Client: The target is the delta subunit of a bacterial methyl-viologen-reducing hydrogenase.

Target sequence: MARIVGFCCNYTAQVPVDVLEKEGVIGEGVIIRRLPCTGRLQVSELLDAFSDGAEAVFVAGCKMETCHNKTGSLRASKRVKYAKSLIEELGMDPQLVEMFFADRGSTADVVEAIKEMEKRTTKRSA

Starting minibinder: SVEKIVERIIKILEKFIEEAKKGGKGKREIIKLIKVLKKLLKRRAKKASPKLKEKAKKVTKRVAKVIN

Co-folded model of the target and the binder:
């Protein structure tokens, strides 16, 4: 059962996620789902991760400055903002769902997102 | 607590059910949210009191009417 679920854009994160999985550095209880574009990610899909047992959810999309289609990451960030309001209404910490912007190919940006969400789930999830 | 979480899920579901009944644009997205919240309710209500489980069952029946 995944404790943290991440949604990552293939254009930005496929290679970094593949490397991290192969090297065994993605921790137990973390699942990264790869998508063709995070701009199509729906609020219901973010909530569905929580309904399946996730404690925290994140999205990693392209940085607006380096993304040739800035609309995708912008749409994803707006949906994350709405997801924050919904989980807050459920009584959860709205910081348990978050949007991150990553450089293409950056393992460091993916690791930082995972590390931040792991931090948010300790001591504060109850 | 489990009881508080279940009560909040039910409250949001009731709100979304009423919104879905109004129809219009966004009904399809509201239905998707209702389905996800129903799944969350089923999972969280397992440990709830019998009274709260009964309330969850009633809301679930209302969900079925709206989804159709």
């Amino acid at each position: 059962m995944a404790r943290i679920v991440g949604f990552c854009c293939n254009y930005t994160a496929q290679v970094p996620v593949d490397v991290l999985e192969k090297e065994g550095v993605i921790g137990e209880g973390v699942i990264i789902r790869r998508l063709p574009c995070t701009g199509r990610l729906q609020v219901s899909e973010l909530l569905d991760a929580f309904s399946d047992g996730a404690e925290a959810v994140f999205v990693a999309g392209c940085k607006m400055e380096t993304c040739h289609n800035k609309t995708g990451s912008l749409r994803a960030s707006k949906r994350v903002k709405y997801a924050k309001s919904l989980i807050e209404e459920l009584g959860m910490d709205p910081q348990l769902v978050e949007m991150f912007f990553a450089d293409r190919g950056s393992t460091a940006d993916v690791v930082e997102a995972i590390k931040e969400m792991e931090k948010r789930t300790t001591k504060r999830s109850a | 607590s489990v009881e508080k979480i279940v009560e909040r899920i039910i409250k949001i579901l009731e709100k979304f059910i009423e919104e879905a009944k109004k129809g219009g644009k966004g009904k399809r997205e509201i239905i998707k949210l209702i389905k996800v919240l129903k799944k969350l309710l089923k999972r969280r209500a397992k440990k709830a009191s019998p009274k709260l489980k009964e309330k969850a069952k009633k809301v679930t029946k209302r969900v079925a009417k709206v989804i159709n």

Consultant: All structures and outcomes here are computed rather than measured, with each effect judged by comparing predicted interfaces.

Client: What does L40H do, in the binder's second helix?

Consultant: Predicted binding is essentially unchanged, so the starting design stays. L40 rests against the target's S51, and histidine also reaches F50 and L90. Elsewhere, the binder's I5 takes over from R8 against target L90 and G91, R8 pairs with E89, and I12 leaves L90. The gains and losses may cancel.

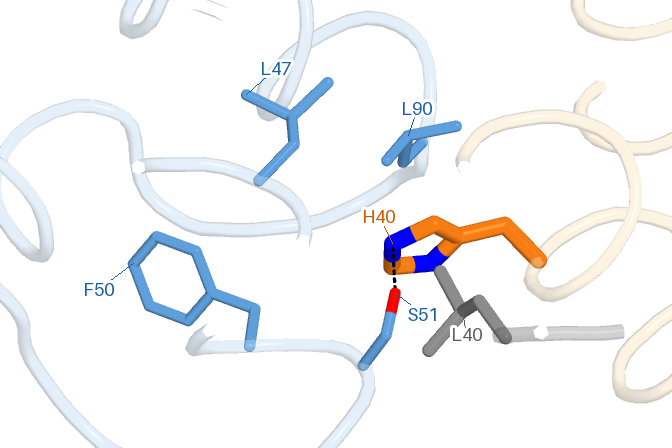
L40H near target L47, F50, S51 and L90, with the old side chain gray, the new one orange and target residues blue. These views use one predicted model apiece and draw its polar contacts as dashes; only those that persist from model to model count as bonds in the text.

Client: And R8H, in the first helix?

Consultant: That variant is less likely to bind, by the model. Both arginine and histidine lie against the target's L90 and G91, so the contacts don't explain the drop. R8 stays.

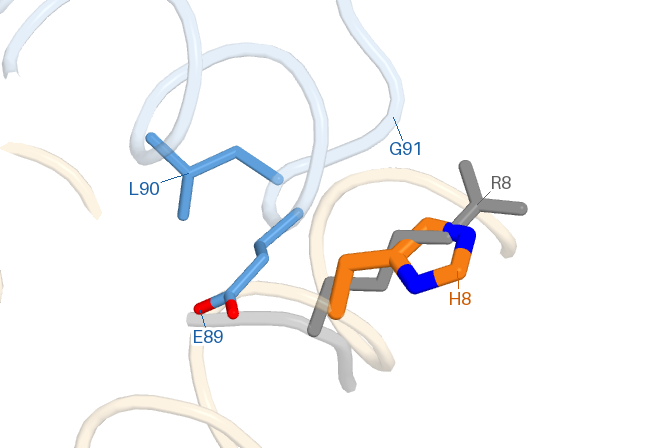
R8H beside target E89, L90 and G91.

Client: What about K15R, further along that helix?

Consultant: Predicted binding is improved, making this the best design so far. Lysine forms a salt bridge with the target's E89, and arginine preserves it, while the binder's R43 comes into contact with target D52. Arginine's broad, charged tip may engage the glutamate's carboxylate better than lysine's single amino group.

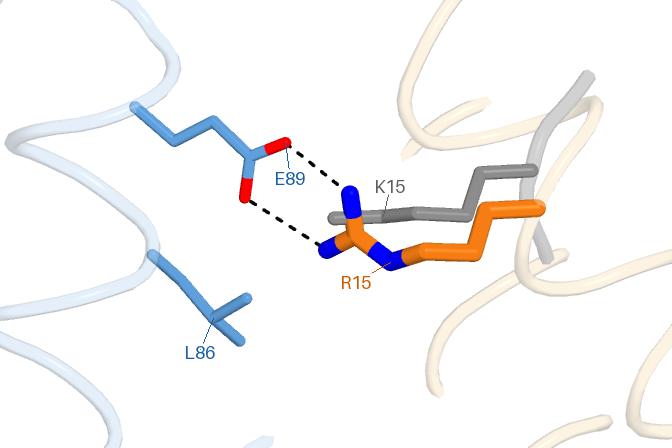
K15R with target L86 and E89.

Client: With R15 in place, what does I5M do?

Consultant: The modelled interface improves, and M5 is carried forward. Near the start of the first helix, I5 only grazes the target's L90, whereas methionine settles against both L90 and M92. Its longer, flexible side chain plausibly reaches this hydrophobic patch more easily. The binder's R43 also gains contact with target S51.

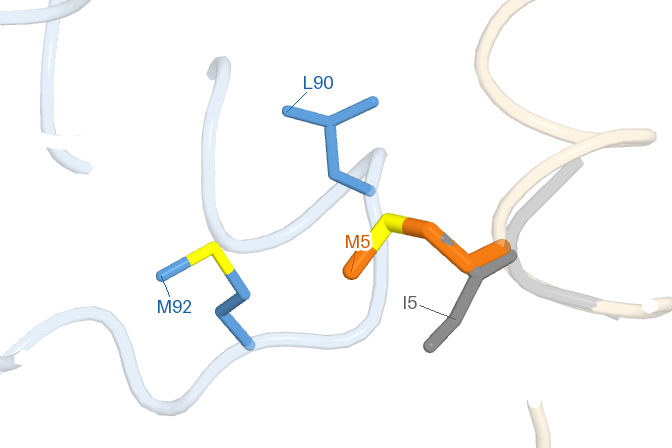
I5M with target L90 and M92.

Client: How does I12L compare with the best design so far?

Consultant: Predicted binding is about the same, so I12 remains. From the first helix, isoleucine touches the target's E89 and L90, while leucine touches L86 and L90. The binder's R43 slips off target S51. Either of these similarly sized hydrophobic residues seems able to cover L90.

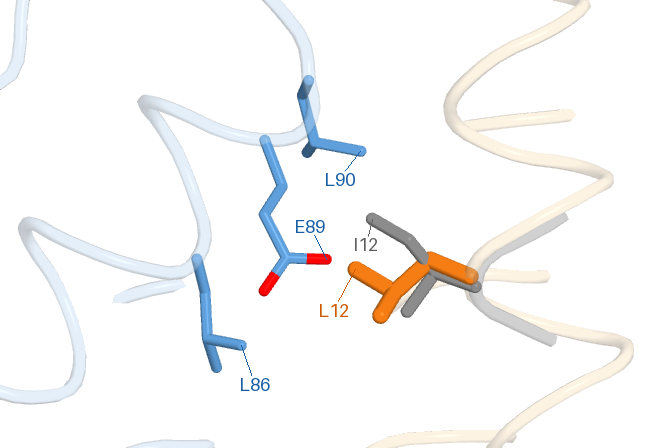
I12L among target L86, E89 and L90.

Client: What happens with R15Q?

Consultant: Predicted binding is weaker. The salt bridge to the target's E89 disappears, and glutamine finds no lasting contact in its place. It can form hydrogen bonds but is uncharged, which suggests that polarity alone is not enough opposite this glutamate.

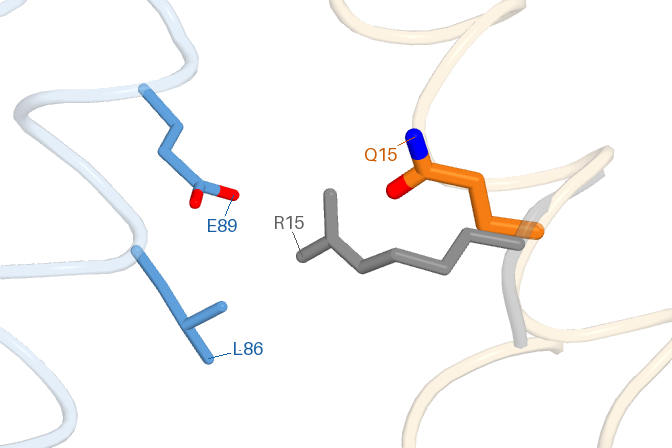
R15Q opposite target L86 and E89.

Client: And R15P together with R44H?

Consultant: The modelled interface deteriorates sharply. P15 loses the bridge to target E89, and H44, in the second helix, loses arginine's faint touch on target F50. The binder's M5 also leaves target M92. Proline tends to disrupt helices, which could add to the cost of the missing charge, but the two mutations' effects can't be separated.

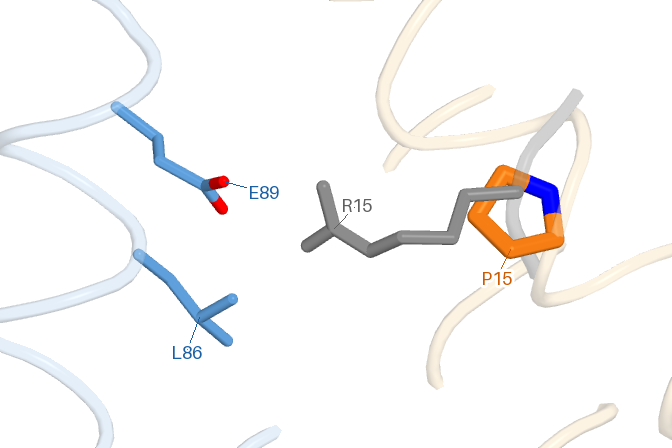
R15P with target L86 and E89.

Client: What does I12W give?

Consultant: It is expected to be a much weaker binder. Isoleucine sits against the target's E89 and L90, but with tryptophan the model cannot place the binder reliably, so there are no new contacts to interpret. Since leucine is tolerated, the large ring system may simply not fit.

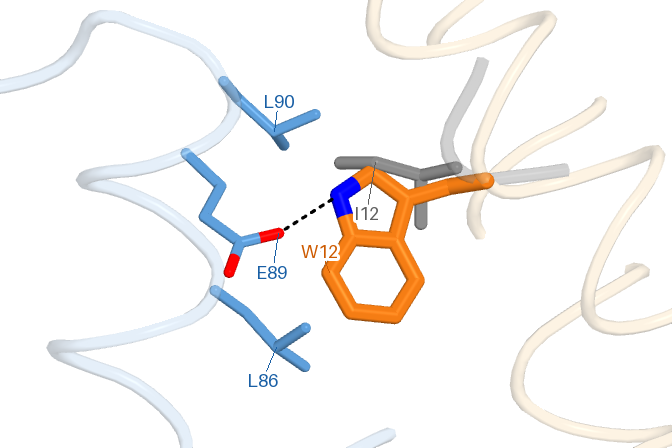
I12W near target L86, E89 and L90.

Client: How about K32N, in the second helix?

Consultant: There is no appreciable change in predicted binding, and the mutation is not kept. Lysine and asparagine both just brush the target's S44. The binder's E29 gains a hydrogen bond to the S44 backbone, while R43 loses contact with target S51. Lysine appears to contribute little here.

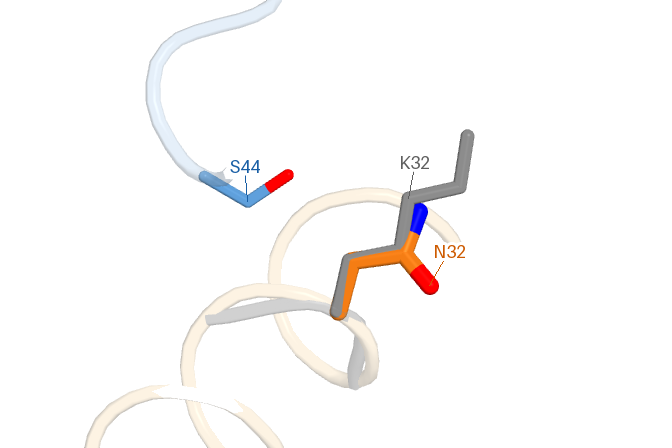
K32N beside target S44.

Client: What if R15S is combined with L40G?

Consultant: The variant is far less likely to bind, by the model. S15 cannot maintain the link to target E89, and G40 scarcely meets S51, which leucine lay against. The binder's K39 and R43 also come away from S51, and I9 from target L90. Both helices lose contacts, and glycine may loosen the second, but neither mutation can be assigned the whole loss.

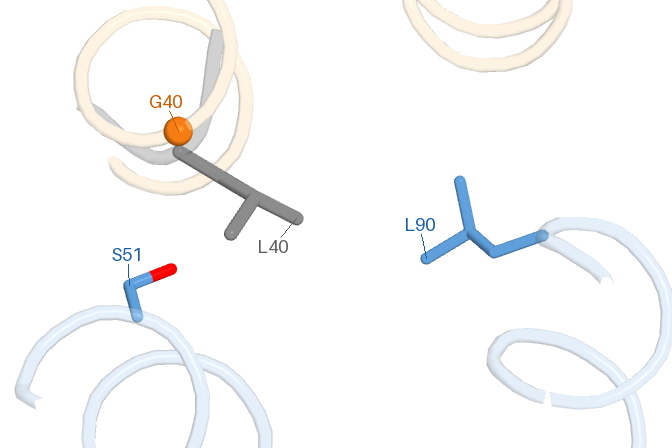
L40G with target S51 and L90.

Client: And R15M on its own?

Consultant: Predicted binding is greatly reduced. Methionine makes no stable contact where arginine bridged to target E89, and the binder's R43 loses its contact with S51. A long but neutral side chain apparently cannot stand in for arginine. Together with glutamine, this points to positive charge as the key property.

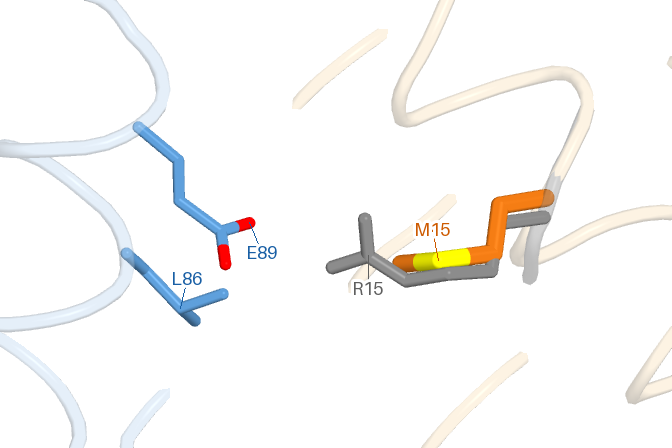
R15M facing target L86 and E89.

Client: What comes of L40F?

Consultant: The modelled interface is no better or worse overall, so leucine stays. Phenylalanine extends leucine's contact with target S51 to F50 and L90, while the binder's K39 comes off S51. As with histidine, touching more of this surface brings no clear predicted gain.

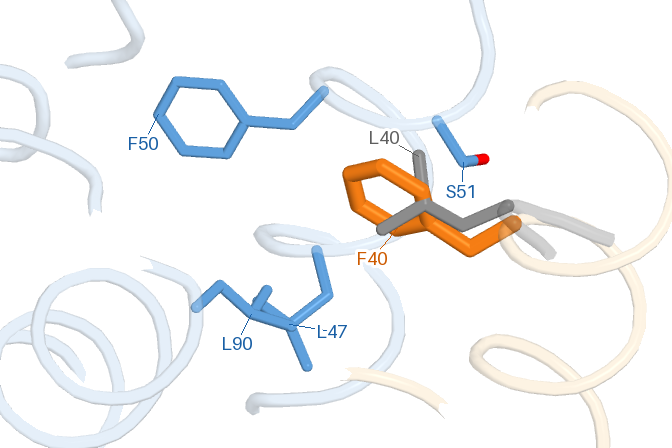
L40F among target L47, F50, S51 and L90.

Client: What about K32D with L40M?

Consultant: This is expected to be a stronger binder, and it becomes the best design so far. D32 skims the target's S44, just as lysine did. M40 keeps S51 and adds F50 and L90, although the binder's M5 leaves target M92, and K39 and R43 lie less closely against S51.

Methionine's flexibility may suit this partly hydrophobic surface. However, histidine and phenylalanine reach the same residues without a predicted benefit, and neither new mutation appears alone, so the credit belongs to the pair.

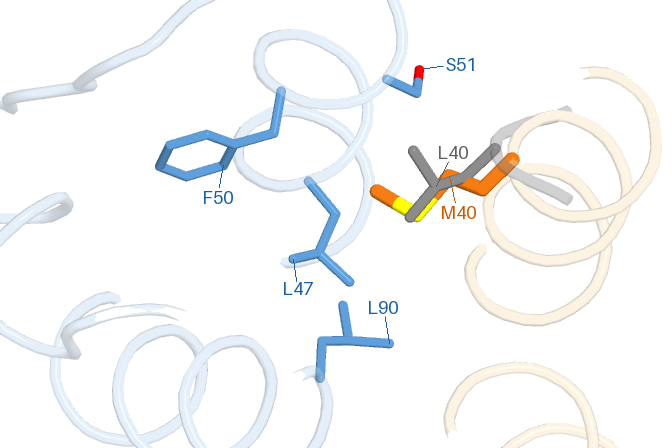
L40M among target L47, F50, S51 and L90.

Client: From that design, what does R43Q do?

Consultant: Predicted binding holds level, and R43 is retained. From the second helix, arginine forms a hydrogen bond to the backbone of target S51 and a salt bridge with D52. Glutamine keeps only the hydrogen bond, while the binder's L37 gains contact with target L47, and K39 with S51. Those gains may compensate, or this bridge may matter less because K39 also pairs with D52.

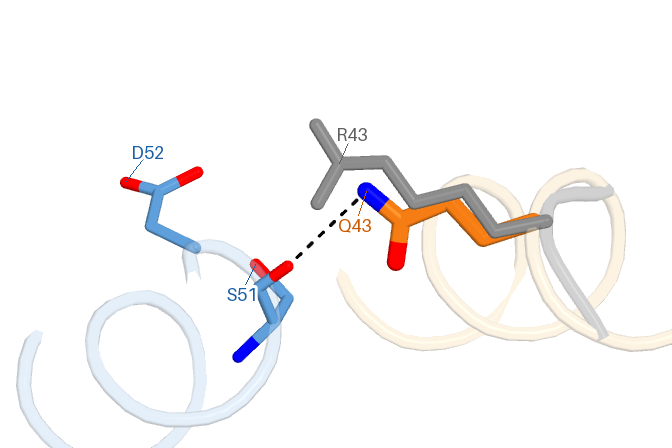
R43Q with target S51 and D52.

Client: How does V36W fare?

Consultant: Predicted binding is much weaker. Valine, in the second helix, nestles against the target's S44, L47 and D48. Tryptophan gives up S44, keeps L47 and D48, reaches L90, and forms hydrogen bonds to S51 and the L47 backbone.

Elsewhere, the binder's I12 meets target L86, L33 meets Y82, and E29 pairs with R79. But K39 loses its bridge to D52, and M40 leaves S51. The bulky ring probably shifts the binder out of a better fit, despite all the new contacts.

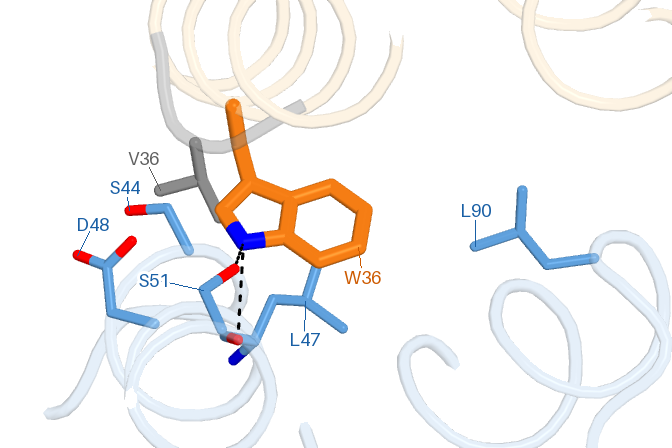
V36W among target S44, L47, D48, S51 and L90.

Client: What about E29M, also in the second helix?

Consultant: By the model, it is about as likely to bind, so it is not adopted. Glutamate hardly reaches the target's Q42, whereas methionine lies against Y82. The binder's I12 also gains target L86, and L37 gains L47. Methionine is a reasonable partner for an aromatic ring, and the contacts don't explain why nothing improves.

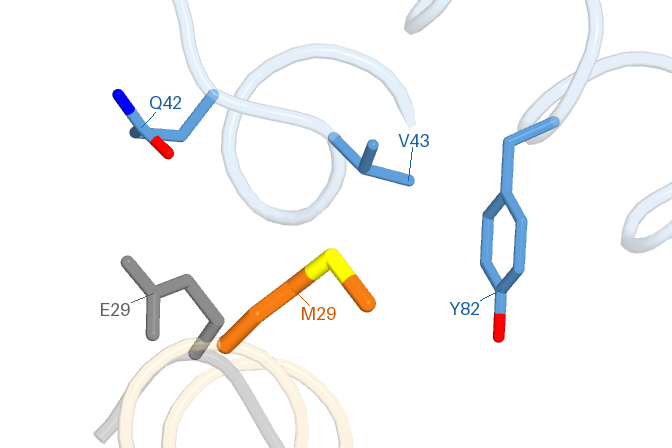
E29M near target Q42, V43 and Y82.

Client: And L33I?

Consultant: Predicted binding is effectively unchanged, and L33 stays. Both side chains sit against the target's V43 and S44, so this spot on the second helix seems to accept either branching pattern at the same size.

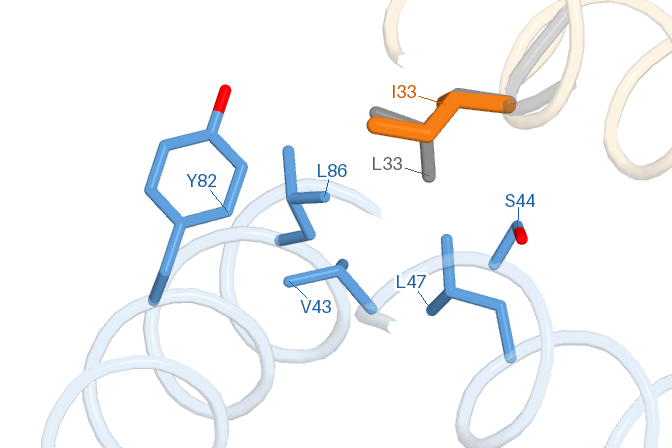
L33I with target V43, S44, L47, Y82 and L86.

Client: Which design comes out best overall?

Consultant: The one carrying I5M, K15R, K32D and L40M. Its predicted binding is far stronger than the starting design's, and the model is confident in its interface.

Final sequence: SVEKMVERIIKILERFIEEAKKGGKGKREIIDLIKVLKKMLKRRAKKASPKLKEKAKKVTKRVAKVIN

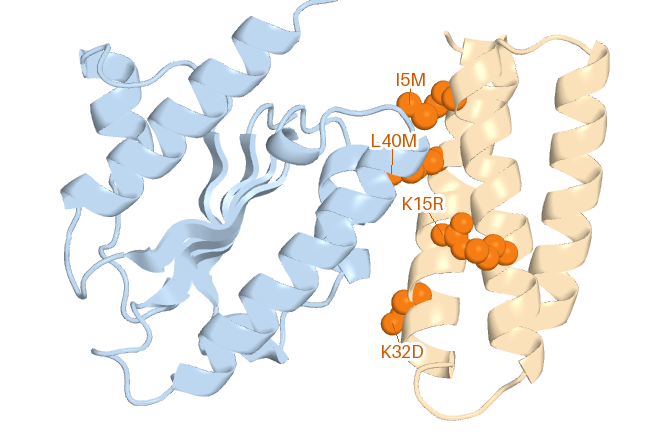
The final complex, with the target pale blue, the binder pale orange and side chains that differ from the start as orange spheres.

Client: So what does this target want from a binder?

Consultant: The predictions favor hydrophobic cover around the target's L90, with positive charges facing the nearby acidic residues. On the binder's first helix, M5, R8, I9 and I12 gather on L90, and F16 rests on L86. Methionine is favored over isoleucine at 5, arginine over histidine at 8, and a medium-sized aliphatic residue at 12. The clearest preference is for a positive charge at 15 to pair with target E89, with arginine ahead of lysine.

On the second helix, leucine or isoleucine at 33 covers target V43 and S44, and compact V36 fits against S44, L47 and D48. K39 pairs with D48 and D52, while position 43 can bond to the S51 backbone through arginine or glutamine. M40 spans F50, S51 and L90, though its predicted benefit is seen only alongside D32.

The predictions argue against tryptophan at 12 or 36 and against neutral residues at 15. Helix-disrupting proline at 15 and glycine at 40 are also suspect, though each appears only with another mutation. Extra contacts, such as those from rings at 40 or methionine at 29, do not in themselves improve predicted binding.